Target, the archaeal DNA/RNA-binding protein Alba: MSAQPSSIYIGKKPLLNYVLAAMINFNSGVDTVILKARGNMIGKAVDVARMVIERMLNTVKIEDIKIDSEFIEQEGGGKRRVSTIEITLKHELA

Starting binder, a nanobody of 122 residues: QVQLVESGGGLVQAGGSLRLSCAASGSIFSIKFMGWYRQAPGKQRELVAVIFRDGVPEYADSVEGRSTISSDNAKNTVYLQLSSLKPEDTAVYYCNAAVTFAGSPRFLYFYWGQGTQVTVSS

In silico complex, binder last:
């Protein structure tokens, strides 16, 4: 249970909020944080990942990137396809 | 272990300017960023601006174009220049810093100042 990677879902809050959430998880001893985003939040997830690595802890690496899609329900019925991303950040000990 | 000392708040008329300062002191290995949040009465604390160690700033949408954040890394001090001030900028402004210490360089520690009041009259 405590060994599971932490997931952060990227939404409309300021970009720094998600960066800090990732850092708090790494502070707790978690080695792996997964940034998850859909649709128009995908670019923001990339920004969060790069900000963590470039400006916070350069011992963090992008371990994996998964790009996929899923269906969500539309207002009024029906489904539409949205793109998804999962960016796996790994904190490497030096 | 780390103290943040804020200054520069006060009363100013709409359209005016203020410069806020925040100095960090203590045994610090590295400051990753320093910045400013604000909290108006009845509202949640919100980001205003932050500057990273490499000098790159990030601004909230609400102040972009009307604010400039800068740093003096030798003095561990951050400055926020606010211009074209509006009554809606009235808030307590809190300095914030994220730092690491030599004994625990992997761990990020967060510090807050006690806040400085900015009041913008119409």

The site was a largely hydrophobic, mostly helical face of Alba. In the starting design, the binder's F33 (CDR1) lay against target L16, L20 and M56, while its K32 also reached M56 and its L47 and V50 met L16. In CDR2, F52 covered target L16, M51 and R55, and both V56 and D54 engaged R55. CDR3 ran from target L20 and M23 past N27 to H91 and L93. Nanobody residues are numbered sequentially along the chain.

Every structure and binding outcome here was computed, and none was measured. Each mutant was built on the running best and compared with it.

## Mutant 1: R106H

The predicted verdict on R106H was improved binding. At this CDR3 position, arginine had hydrogen-bonded to target H91 and rested against H91 and L93. Histidine gave up the hydrogen bond and settled against target L57 and L93. A compact, mostly neutral side chain may have suited these leucines better than a long, charged one. R106H was carried forward.

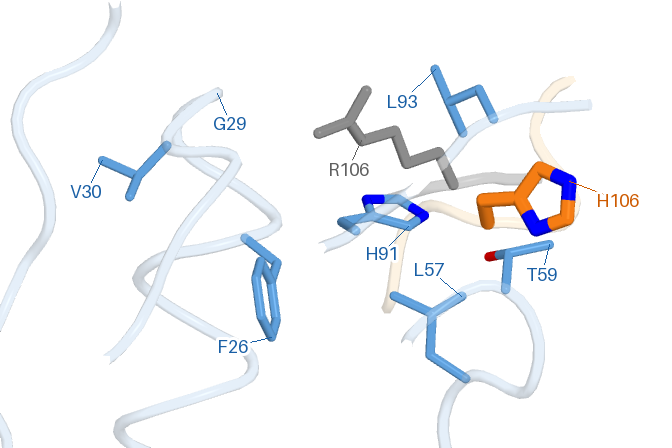
R106H near target L57, T59, H91 and L93, with the old side chain in gray, the new one in orange and target residues in blue. Throughout, dashed lines are the polar contacts of just the one model drawn; the discussion ignores those that don't recur across predictions.

## Mutant 2: F33T and F52G

Together, F33T and F52G rendered the binder far less sticky toward the target in the prediction. Binder F33 had covered target L16, L20 and M56, and F52 had covered L16, M51, R55 and M56. The mutant could not be placed on Alba with confidence, so its contacts were unknown. Removing both rings probably stripped much of the cover from the hydrophobic patch, though the cost could not be divided between them. Both changes were dropped.

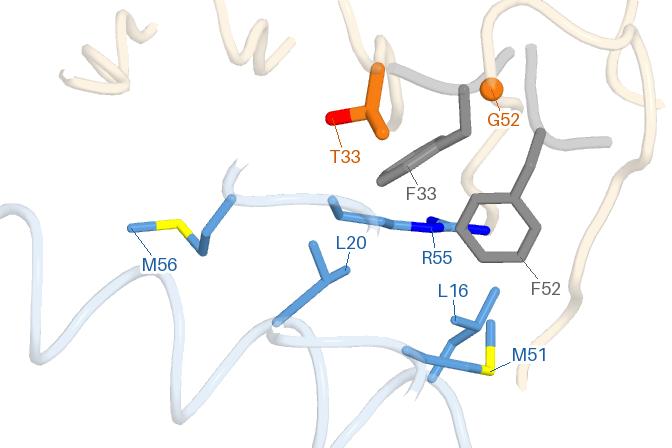
F33T and F52G with target L16, L20, M51, R55 and M56.

## Mutant 3: F33H and F107Y

What F33H and F107Y produced was much weaker predicted binding. Binder F33 had sat among target L16, L20 and M56, and F107, in CDR3, against N27. No reliable pose emerged for the mutant. Histidine would bring polar nitrogens into a greasy pocket, and tyrosine's hydroxyl would need room and a partner, so either could have been responsible. Neither was kept.

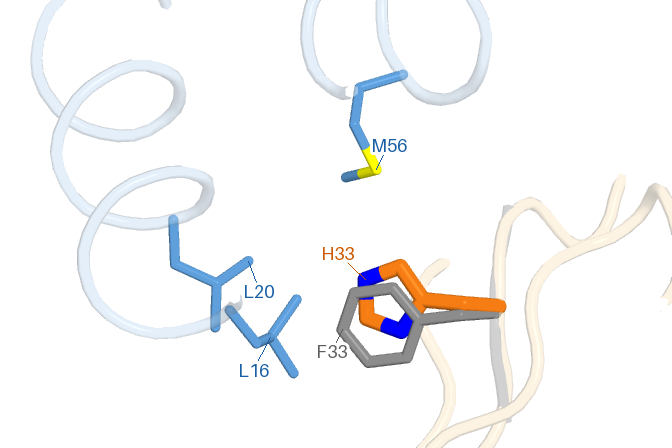
F33H, laid onto the earlier design's pose, with target L16, L20 and M56.

## Mutant 4: F52P

F52P was expected to weaken the complex greatly. The binder's ring had spanned target L16, M51, R55 and M56, and with proline there was no trustworthy docked structure. This single change showed that position 52 mattered in its own right. Proline offers little surface and restricts the backbone, so lost packing, a distorted CDR2 or both could explain the result. F52 stayed.

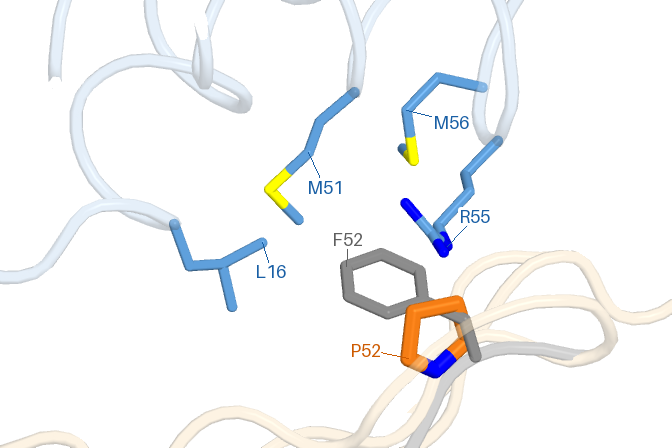
F52P, laid onto the earlier design's pose, with target L16, M51, R55 and M56.

## Mutant 5: H106Y and L108I

With H106Y and L108I, the binder's predicted affinity rose. Binder H106 had touched target L57 and L93, whereas tyrosine lay against T59, H91 and L93. At position 108, isoleucine kept the backbone hydrogen bond to target N27 but traded leucine's contacts with M23 and M56 for one with L57. Its branched side chain may have fitted better or steadied CDR3, but neither change was tested alone. Both entered the running best.

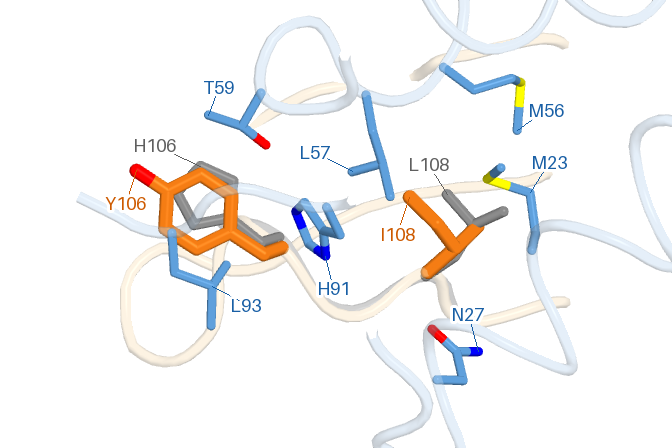
H106Y and L108I with target M23, N27, M56, L57, T59, H91 and L93.

## Mutant 6: E58M

With E58M installed, the design was predicted to be a roughly equivalent binder. The CDR2 glutamate had leaned on target M51. Methionine kept that contact and reached L16 as well, while the binder's framework residue L47 lost touch with target P14. The gain and loss may have cancelled, or extra hydrophobic surface may have been worth little here. E58 was retained.

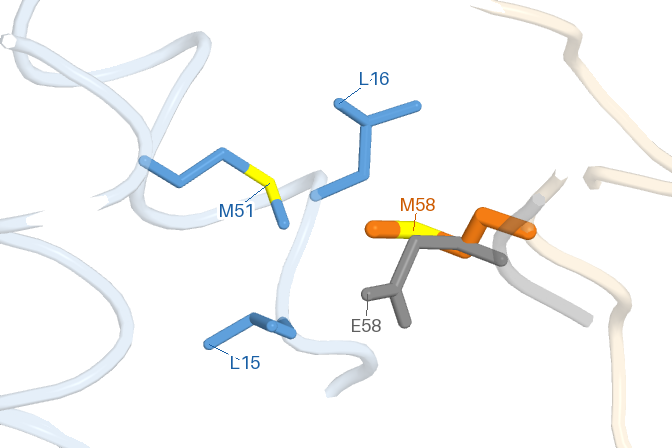
E58M with target L15, L16 and M51.

## Mutant 7: F110I

The computed verdict on F110I was sharply reduced binding. The CDR3 phenylalanine had rested on target L20, which isoleucine only grazed. Both side chains are hydrophobic, so the position seemed to need the size and flat shape of the ring, whether to cover L20 or to support the loop. The change was dropped.

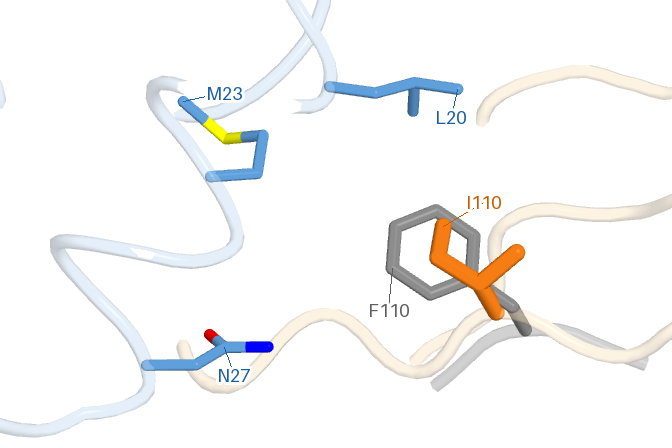
F110I with target L20, M23 and N27.

## Mutant 8: A98V

A98V made the modelled binder less sticky toward Alba. The alanine, at the base of CDR3, had just brushed target M56, and valine made no lasting target contact. Nearby, binder I108 shifted from target L57 to M23. The added bulk may have nudged the loop out of its preferred position, an indirect effect that the contacts could only suggest. A98 stayed.

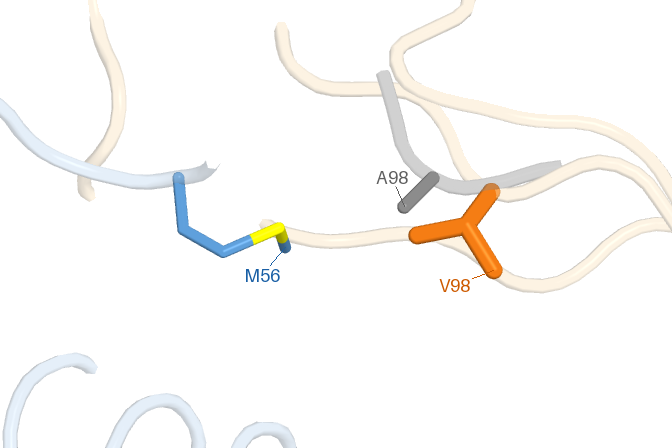
A98V with target M56.

## Mutant 9: Y106N

Y106N produced essentially unaltered predicted binding. The binder's tyrosine had touched target T59, H91 and L93, while asparagine kept only L93. The ring's extra contacts therefore appeared to contribute little. This hinted that L108I had mattered more in mutant 5, without proving it. The running best kept Y106.

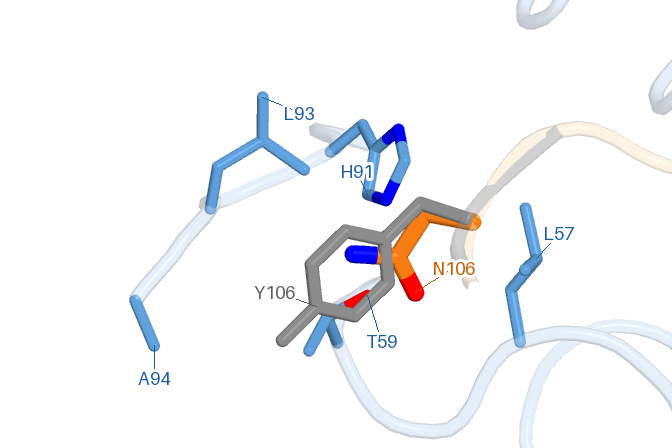
Y106N with target L57, T59, H91, L93 and A94.

## Mutant 10: F107W

F107W was expected to weaken the complex severely. Binder phenylalanine and tryptophan both lay against target N27, so the contacts did not explain the loss. The larger ring may have fitted poorly at the helix end or disturbed CDR3. F107 was retained.

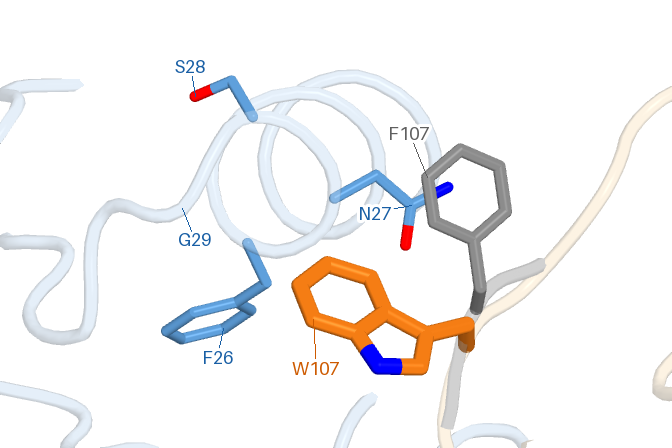
F107W with target F26, N27, S28 and G29.

## Mutant 11: V56Y

With V56Y, the computed affinity for Alba went up. The binder's CDR2 valine had touched only target R55, while tyrosine reached both R55 and M51. An aromatic ring can lie along an arginine and pack well against methionine, which plausibly accounted for the gain. Binder E58 also formed a hydrogen bond to the backbone of target L15, and I108 picked up target M23, suggesting a small resettling of the interface. V56Y joined the running best.

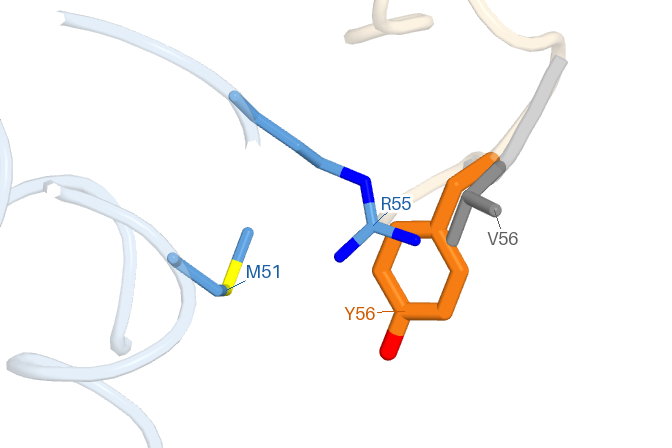
V56Y with target M51 and R55.

## Mutant 12: F52W

Carrying F52W, the design was predicted to be an inferior binder. In the running best, F52 contacted target M51, R55 and M56, and tryptophan kept these and added L16. Wider contact evidently did not mean a better fit, and the larger ring may have crowded its neighbours. With proline also disfavoured, phenylalanine looked close to the right size. The change was dropped.

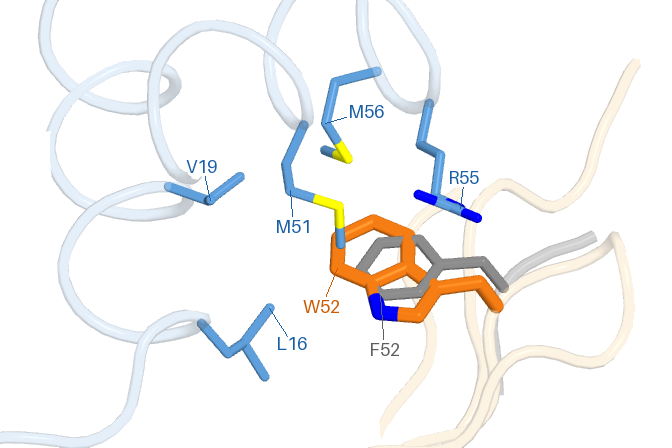
F52W with target L16, V19, M51, R55 and M56.

## Mutant 13: F101L and F110I

The predicted verdict on F101L with F110I was greatly reduced binding. Binder position 101, in CDR3, had no stable target contact before or after, and this time I110 did rest on target L20, as F110 had. Binder Y106 gained a backbone hydrogen bond to target H91 and F107 also reached H91, but Y106 lost target L57 and E58 lost its bond to target L15. F110I had been very costly alone, so it could account for the result, leaving the effect of F101L unknown. Merely touching L20 did not seem to replace the ring. Neither change was kept.

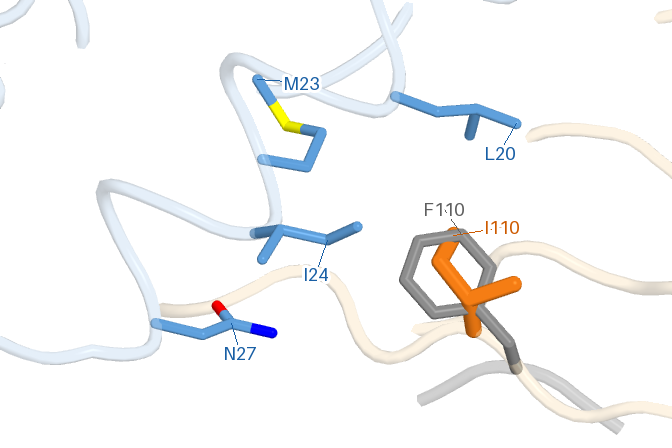
F110I with target L20, M23, I24 and N27.

## Mutant 14: E58R and F107I

E58R and F107I left the modelled binder much less sticky toward the target. Binder E58 had hydrogen-bonded to the backbone of target L15, whereas arginine only skimmed L15 and M51. Isoleucine at 107 likewise barely reached target N27, where phenylalanine had packed. Position 58 had tolerated methionine and position 107 had not tolerated tryptophan, which cast some suspicion on F107I. However, the charge reversal was new and the L15 bond had formed since the methionine test, so the cause remained open. Both were dropped.

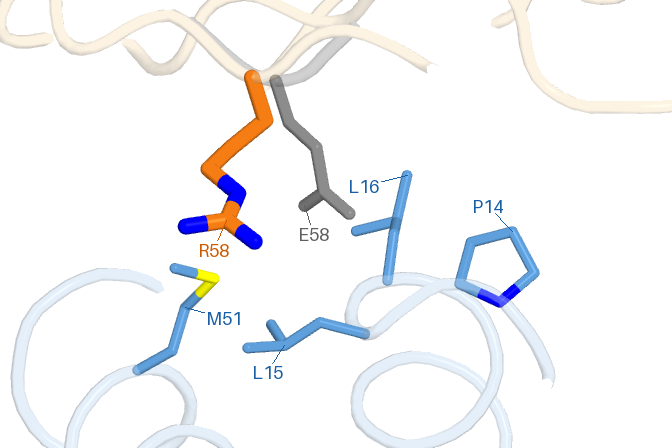
E58R with target P14, L15, L16 and M51.

## Mutant 15: D54Y and P105G

What D54Y and P105G produced was far weaker computed binding. Binder D54, in CDR2, had formed a salt bridge with target R55, which tyrosine hardly touched. Neither proline nor glycine at binder position 105 held a target contact. The lost charge pair was the visible difference, but glycine could also have loosened CDR3, and the two effects were not separated. The running best was unchanged.

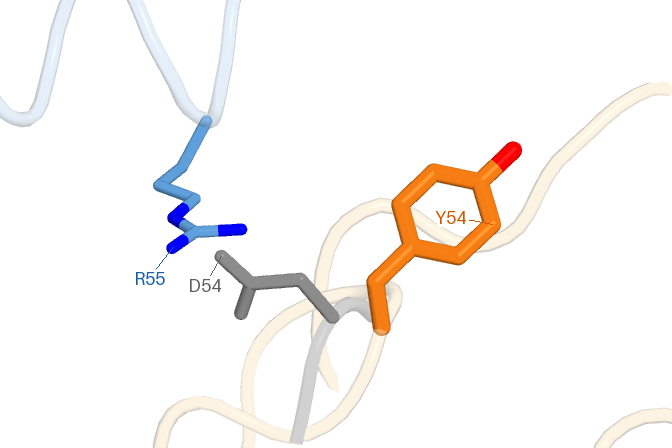
D54Y with target R55.

## Mutant 16: Y106N

Y106N, now on the background containing V56Y, was expected to leave the complex about as strong as before. The binder's tyrosine had packed against target L57, T59 and L93, while asparagine made only glancing contact with N27, L57, T59 and H91. As in mutant 9, close packing at this edge of the site seemed dispensable. Y106 was retained.

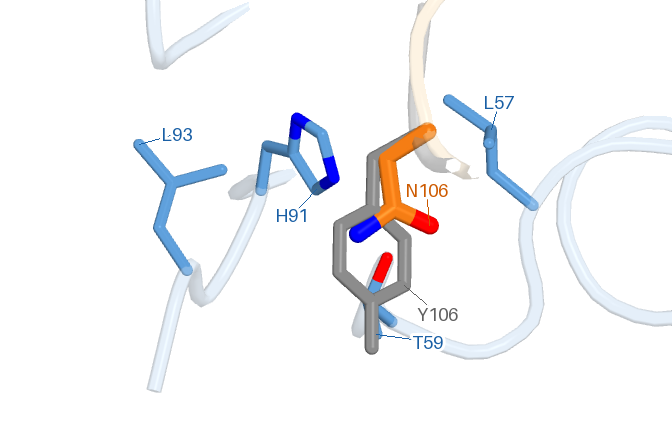
Y106N with target L57, T59, H91 and L93.

## The final design

The overall best was mutant 11: QVQLVESGGGLVQAGGSLRLSCAASGSIFSIKFMGWYRQAPGKQRELVAVIFRDGYPEYADSVEGRSTISSDNAKNTVYLQLSSLKPEDTAVYYCNAAVTFAGSPYFIYFYWGQGTQVTVSS

It differed from the start by V56Y, R106Y and L108I. Its predicted binding was far better than that of the starting design, though the modelled interface was only moderately confident.

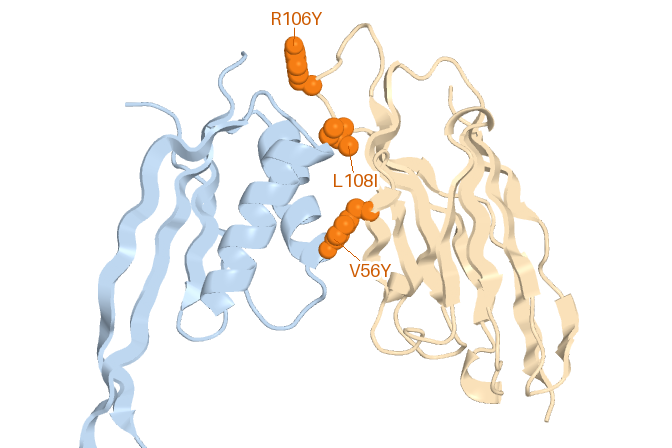
The whole final complex, with the target in pale blue, the binder in pale orange and the side chains that differ from the start as orange spheres.

## What Alba wants from a binder

The predictions favored aromatic cover over the target's helical patch of L16, L20, M51, R55 and M56. The clearest needs were phenylalanine at binder positions 52 and 110, along with F107 against target N27. Tyrosine was preferred to valine at binder position 56, where it reached target M51 and R55.

The favored design also kept F33 over the hydrophobic patch, D54 paired with target R55, and I108 against target M23 and L57, with its backbone bonded to N27. Evidence for these came only from paired changes. Position 106 was more permissive: histidine did better than arginine, and asparagine matched tyrosine. Position 58 accepted methionine when tested, although its glutamate later bonded to the backbone of target L15.

The predictions argued against tryptophan at binder positions 52 or 107, proline at 52, isoleucine at 110 and valine at 98. Overall, they favored side chains of the right size and shape over those that simply touched more of Alba.